Interviewer: Which surface does this nanobody cover on its target, an HTH LytTR-type domain-containing protein from Eubacteriales?

Target sequence: MFYFYSEGKKLRLPIKQIIYAEILNHDLYITTNGWGTVHSRMTLAAFLEKMPDNFIRIHHSYVINTDFLMGVGYRECTVAGNVVLPVARGMQKTIEKYFV

Starting nanobody: EVQLVESGGGLVQAGESLRLSCAASGSTSRILLMGWYRQPPGKQREGVAAIDRDGEIDYAESVKGRFAISKANAKNTVYLQMNSLRPEDTAVYYCKVIAHFILYWGQGTQVTVSS

Predicted structure:
């Protein structure tokens, strides 16, 4: 379980259900498989530190759970729900290795 | 819903330049990435250049130093300046945009470089 604060409440999510996280204007948005999208005021780096090794930072604004990785293209990837995310230049070769 | 309009292709001689443009219209408030692919005759589509919303740029090795990608955010338009063109650059060039977590493609514009 991942524990976090949202709108003054302490909440928790099953880590296995987390698909990806986005940082936008200092708010972290976590999208899950079946538990909706939640948000918390924390950094993407602090979030990633609490995640197991199957989570990778693909972009300065995005972390994905590689268990939900569906496809990889040039500077892009697709995760569950047909969500297309940008991939940073330095992460292109790394993410391609997960999709062998 | 995003619509992409490419322009600027054509026939040029080796060593000449072309500038491609791609204008995005519709639901353009959340564009995450803009870029260019190309499909040479008889080959698979390949990545050429990309620029993300933070200005991070990438190029294919074959075009580094000759091509330059840029964008005009106020116009939701991405450009590809293609200098020192070679016959090997002959391809249909496609605009690619990620908006609202959806991938959009332009219809393509032909670039032909003759020796």
């Amino acid at each position: 379980m991942f524990y976090f604060y949202s709108e003054g409440k302490k909440l928790r999510l099953p880590i296995k259900q987390i698909i990806y996280a986005e940082i936008l204007n200092h708010d972290l948005y976590i999208t899950t498989n079946g538990w909706g999208t939640v948000h918390s005021r924390m950094t993407l780096a602090a979030f990633l530190e609490k995640m197991p090794d199957n989570f990778i930072r693909i972009h300065h604004s995005y972390v994905i759970n590689t268990d939900f990785l569906m496809g990889v293209g040039y500077r892009e990837c697709t995760v569950a729900g047909n969500v297309v995310l940008p991939v940073a230049r330095g992460m292109q070769k790394t993410i391609e290795k997960y999709f062998v | 819903e995003v619509q992409l309009v490419e322009s600027g292709g054509g026939l040029v001689q080796a060593g000449e330049s072309l500038r491609l443009s791609c204008a995005a219209s519709g639901s353009t408030s959340r564009i995450l990435l803009m870029g260019w692919y190309r499909q040479p005759p008889g080959k698979q589509r390949e990545g050429v250049a990309a620029i993300d919303r933070d200005g991070e740029i990438d190029y294919a090795e074959s075009v580094k130093g000759r091509f330059a990608i840029s964008k005009a955010n106020a116009k939701n338009t991405v450009y590809l300046q293609m200098n020192s063109l070679r016959p090997e650059d002959t391809a249909v060039y496609y605009c690619k945009v990620i908006a609202h977590f959806i991938l959009y493609w332009g219809q393509g514009t032909q670039v032909t470089v003759s020796s």

Designer: Mostly strands and adjoining loops. The nanobody's CDR2 meets the target's His59, His60 and Arg75, CDR3 lies along Val83 to Leu85, and CDR1 reaches Glu22 and Pro86. Numbering runs sequentially along each chain. All structures and outcomes here are computed, not measured, and real binding may differ.

Interviewer: What does I102R in CDR3 do?

Designer: Predicted binding is essentially unchanged. Ile102 has no consistent target contact, and arginine only grazes the target's Val84. The starting design remains the reference, our best so far.

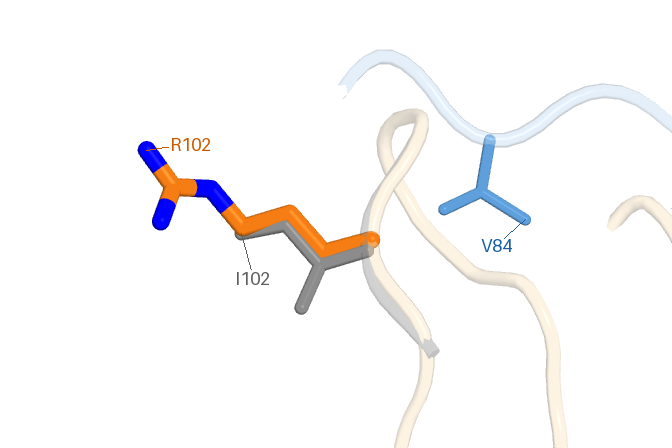
I102R near the target's Val84, with the old side chain gray, the new one orange and target residues blue. Here and below, any dashes link polar atoms that lie close in one sampled model; the text counts only contacts that most of the models share.

Interviewer: And R30G+F101Y, in CDR1 and CDR3?

Designer: Predicted affinity falls. In the reference, Arg30 forms a salt bridge with the target's Glu22, while Phe101 rests against its Tyr62, Val83 and Leu85 and makes a backbone hydrogen bond with Val84. Glycine removes a charge and tyrosine adds a hydroxyl, but the variant has no reliable pose, and neither change can be singled out.

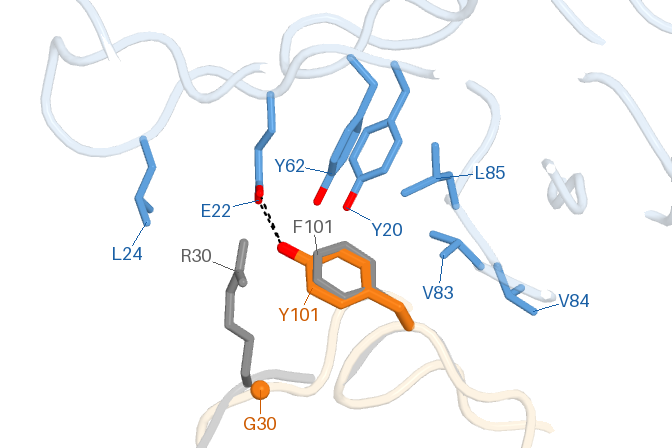
R30G+F101Y with target residues including Glu22, Tyr62, Val83 and Leu85.

Interviewer: What about F101W alone?

Designer: Predicted binding is greatly reduced. No dependable pose emerges, so I can only infer that the larger ring fits poorly in the hydrophobic patch that holds phenylalanine.

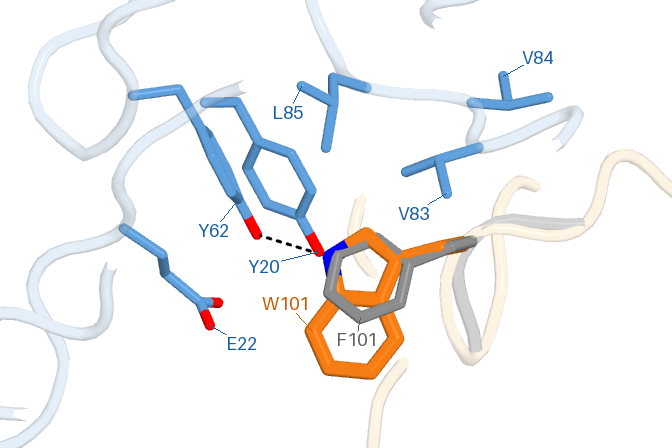
F101W with the target's Tyr62, Val83, Val84 and Leu85.

Interviewer: How does A50F in CDR2 fare?

Designer: It is predicted to destabilize the complex. The small Ala50 sits against the target's Arg75. A phenyl ring may crowd that spot, though the variant's placement is too uncertain to show it.

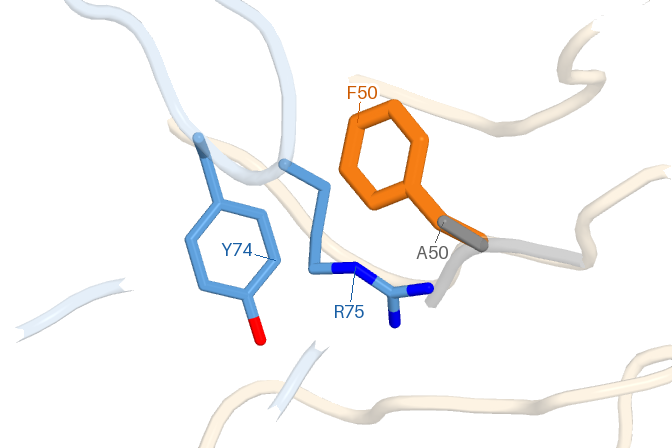
A50F beside the target's Tyr74 and Arg75.

Interviewer: And A99V in CDR3?

Designer: Predicted affinity holds about level. Neither alanine nor valine steadily touches the target, so the extra bulk apparently has nothing to meet. We keep the reference.

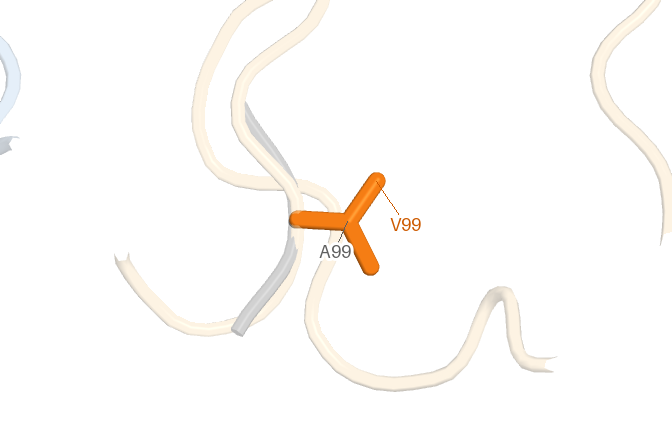
A99V, with no target residue close enough to draw.

Interviewer: What happens with S29G+D54E, in CDR1 and CDR2?

Designer: Predicted binding is improved, and this becomes the reference. Binder position 29 makes no stable contact before or after. Asp54 packs against and hydrogen-bonds to the target's His60, whereas the longer glutamate keeps only the packing. Elsewhere, the binder's Lys96 gains a salt bridge with the target's Glu76. That may help, but I cannot divide the credit between the changes.

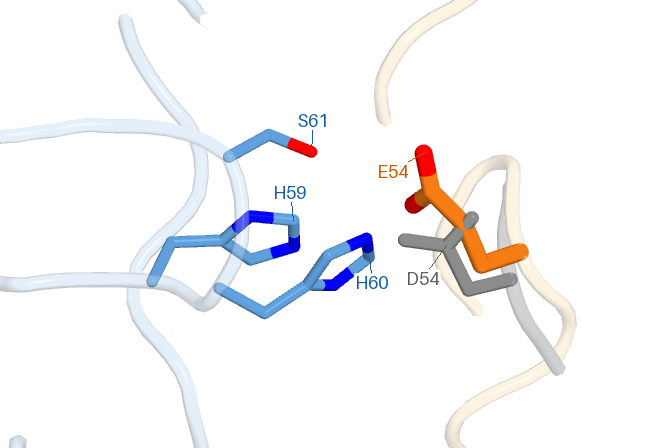
D54E beside the target's His59, His60 and Ser61.

Interviewer: How does F101W behave on this reference?

Designer: Predicted affinity falls sharply. Tryptophan retains the backbone bond to the target's Val84 and the contact with Val83, but loses Tyr62 and Leu85. The backbone pairing alone seems unable to make up for a poorly seated ring.

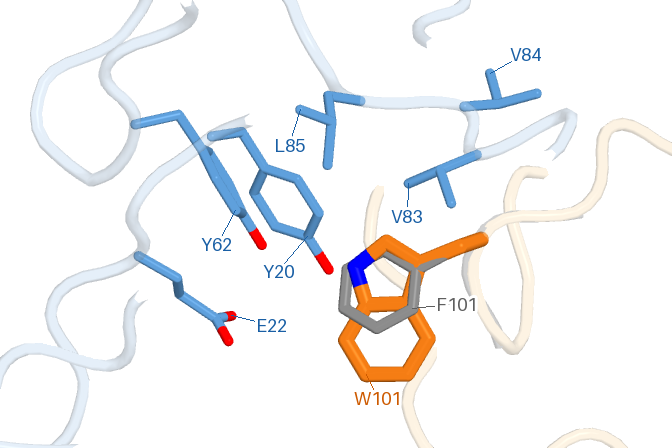
F101W with the target's Tyr62 and Val83 to Leu85.

Interviewer: What about R53F in CDR2?

Designer: Predicted affinity rises, so we carry it forward. Arg53 has no lasting contact, while phenylalanine lies against the target's His59, plausibly because a flat ring suits the histidine. The binder's Glu54 now also reaches His59, Leu33 meets the target's Glu76, and the backbone of Ile57 hydrogen-bonds to the target's Arg89.

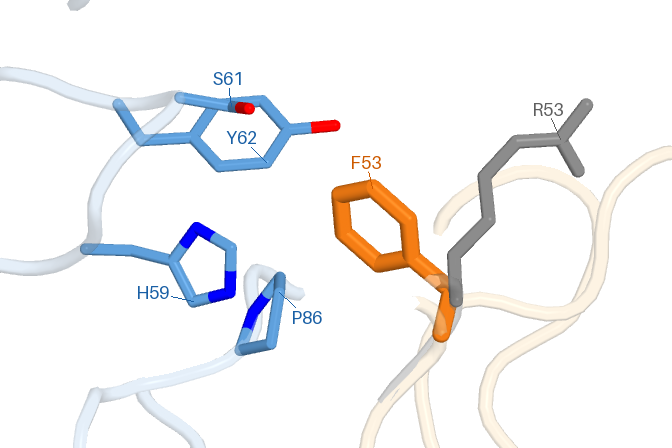
R53F with the target's His59, Ser61, Tyr62 and Pro86.

Interviewer: And I102F?

Designer: Predicted binding is reduced. Ile102 now brushes the target's Val84, and phenylalanine only skims Val84 and Asn82, while the binder's Leu33 loses the target's Glu76. The ring appears to find little to bury itself against.

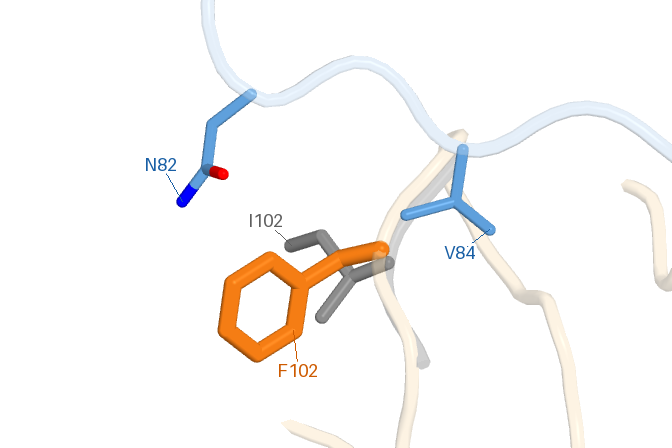
I102F near the target's Asn82 and Val84.

Interviewer: What does F101I do?

Designer: It is predicted to destabilize the complex severely. Like tryptophan, isoleucine keeps the target's Val83 and the Val84 backbone bond but misses Tyr62 and Leu85. Contact with the target's Glu76 also passes from the binder's Leu33 to Ile98. Being hydrophobic is apparently not enough here, and phenylalanine's shape seems to matter.

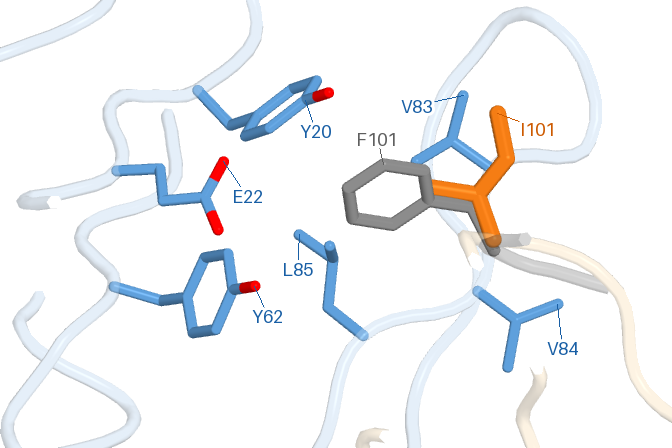
F101I with the target's Tyr62, Val83, Val84 and Leu85.

Interviewer: What if position 54 goes back, with E54D?

Designer: Predicted binding is about the same, and the reference keeps glutamate. Glu54 here touches the target's His59 and His60 and hydrogen-bonds to His60. Aspartate holds on to His60 but gives up His59, while the binder's Ile98 picks up the target's Glu76. Either acid seems to serve, which cautions against crediting D54E alone for the earlier gain.

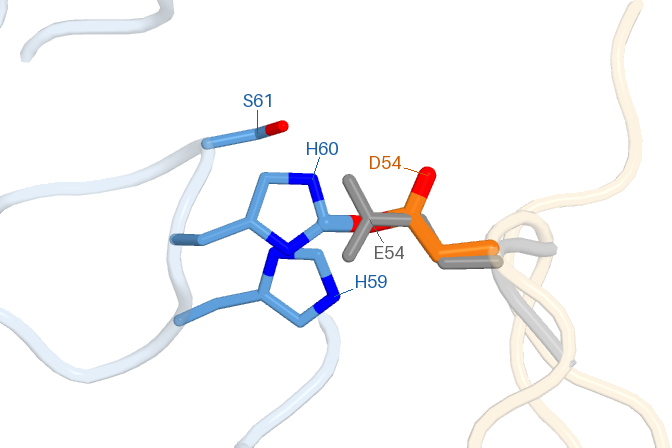
E54D beside the target's His59, His60 and Ser61.

Interviewer: How about D58F in CDR2?

Designer: Predicted affinity drops steeply. Asp58 hydrogen-bonds to the target's Tyr74, including through the backbone, and nestles against Tyr74, Arg75 and Arg89. The variant cannot be placed with confidence, but a bulky, uncharged ring probably suits that polar, positive site poorly.

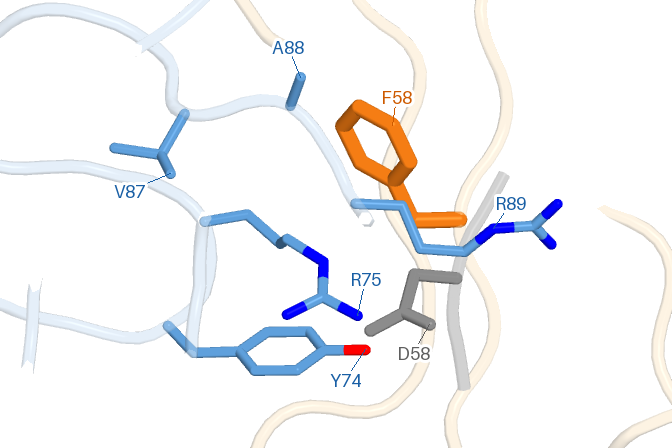
D58F with target residues including Tyr74, Arg75 and Arg89.

Interviewer: And A50D?

Designer: Predicted binding is strongly reduced. Ala50 now touches the target's Tyr74 and Arg75. Aspartate gains a salt bridge with Arg75 but loses Tyr74. The binder also loses Asp58's backbone bond to Tyr74, Glu56's bond to the target's Arg89 backbone, and Leu33's contact with the target's Glu76. Taken with A50F, this suggests a tight spot where even a matching charge disturbs its neighbours.

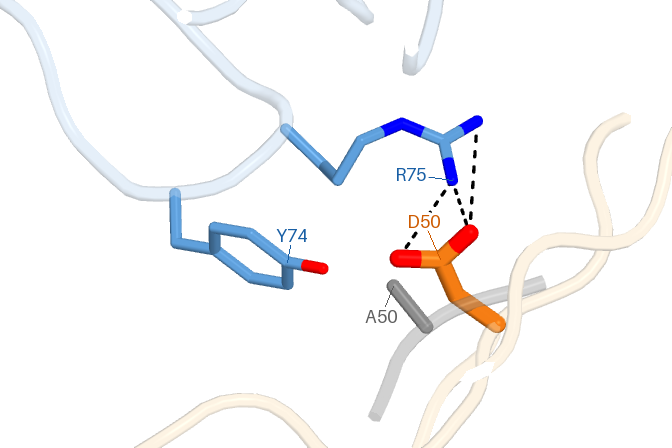
A50D beside the target's Tyr74 and Arg75.

Interviewer: What does I102R do on the present reference?

Designer: This time it is predicted to stabilize the complex, and it becomes the reference. Where isoleucine grazes the target's Val84, arginine also brushes Gly81 and Asn82. The binder's Ile98 gains the target's Pro86, and Leu103 gains Glu76. Meanwhile, the binder's Leu33 loses Glu76, and its Ala50 and Tyr59 lose their contacts with the target's Tyr74. CDR3 may settle differently, but these contacts do not clearly explain why the change helps only now.

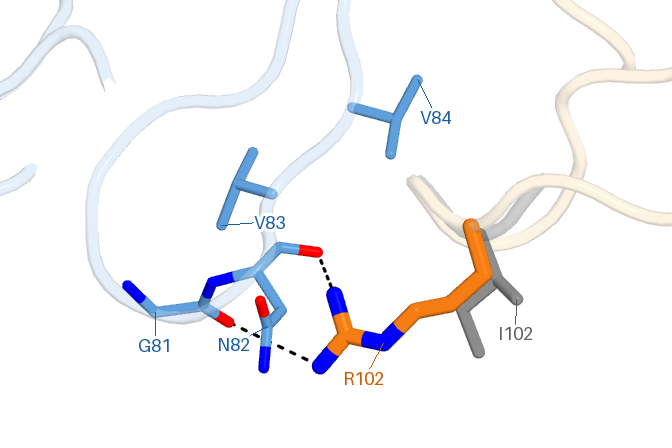
I102R near the target's Gly81, Asn82, Val83 and Val84.

Interviewer: What about E54D+L103S, in CDR2 and CDR3?

Designer: Predicted affinity falls. Aspartate still touches the target's His60 but lacks glutamate's His59 contact and its hydrogen bonds to His60 and Ser61. Leu103 leans on the target's Glu76 and Val84, which serine scarcely reaches. The binder's Leu33, Lys96 and Ile98 also lose contacts with the target's Arg75, Tyr74 and Pro86, respectively. Since E54D alone is neutral on an earlier reference, I suspect the missing leucine, but L103S is not tested alone.

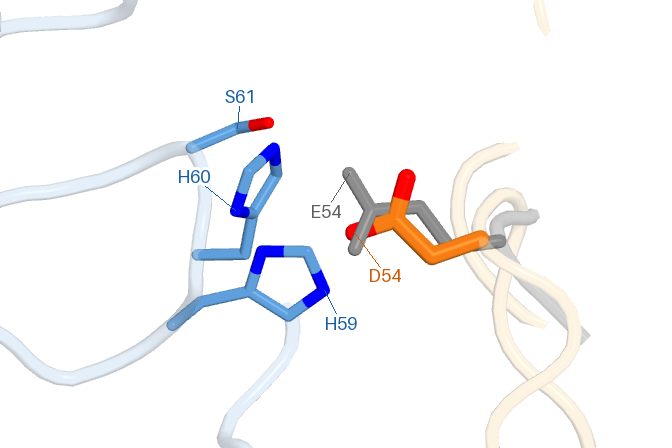
E54D with the target's His59, His60 and Ser61.

Interviewer: And F101W+L103F?

Designer: Predicted binding is reduced by a wide margin, and no trustworthy pose remains. The changes enlarge Phe101, which sits along the target's Val83 to Leu85, and Leu103, beside its Glu76 and Val84. F101W alone is very damaging on earlier references, so this says little about L103F.

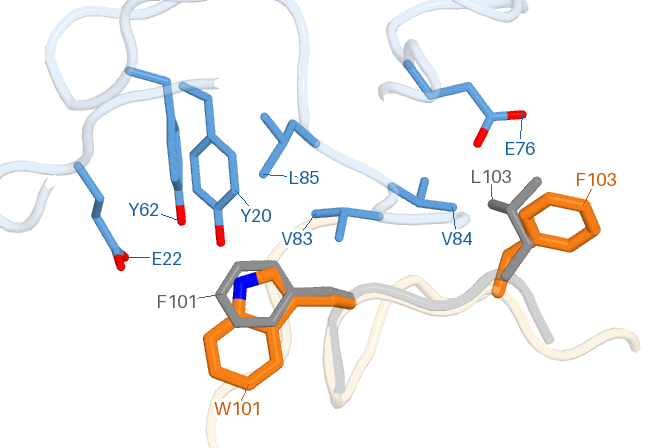
F101W+L103F with target residues including Glu76, Val83, Val84 and Leu85.

Interviewer: What does I98Y in CDR3 do?

Designer: It is predicted to destabilize the complex greatly. Ile98 fits against the target's nonpolar Val84 and Pro86. Tyrosine may be too long or too polar there, though the uncertain pose leaves the cause open.

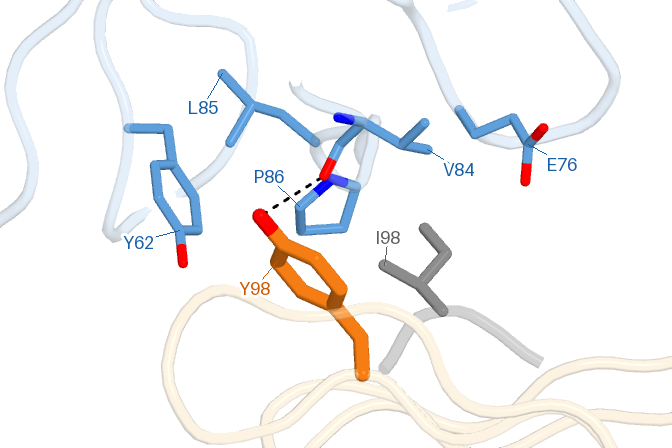
I98Y with target residues including Val84, Leu85 and Pro86.

Interviewer: Which design comes out best overall?

Designer: The one carrying S29G+R53F+D54E+I102R. Its predicted binding is greatly improved over the start, with moderate confidence in the modelled interface.

Final sequence: EVQLVESGGGLVQAGESLRLSCAASGSTGRILLMGWYRQPPGKQREGVAAIDFEGEIDYAESVKGRFAISKANAKNTVYLQMNSLRPEDTAVYYCKVIAHFRLYWGQGTQVTVSS

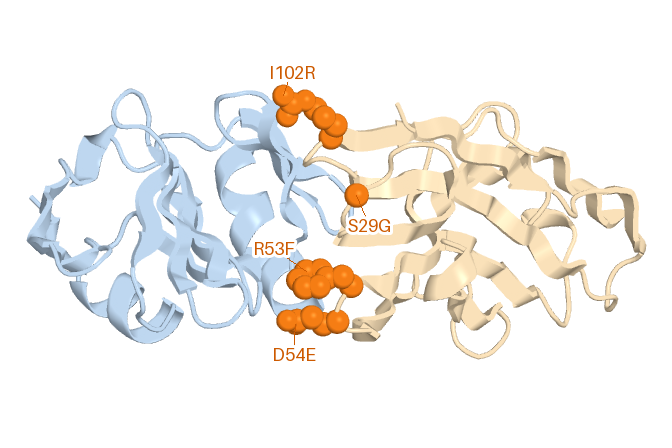
The final complex, with the target pale blue, the binder pale orange and the side chains that differ from the start as orange spheres.

Interviewer: So what does this target want from a binder?

Designer: Along the target's Val83 to Pro86, the predictions favor a close hydrophobic fit: the binder's Phe101 with its backbone bond, Ile98 and probably Leu103. Around the target's Tyr74, Arg75 and Arg89, they favor a small Ala50 and a polar Asp58, with the binder's Asp52 and Glu56 pairing with Arg75. By the target's His59 and His60, they favor an aromatic ring at binder position 53 and accept either acid at 54.

The best design also keeps salt bridges from its Arg30 and Lys96 to the target's Glu22 and Glu76, and Arg102 helps in that design's context. The predictions argue against replacing Phe101, placing aromatic rings at binder positions 50, 58, 98 or 102, and forcing an acid into position 50 for an extra salt bridge.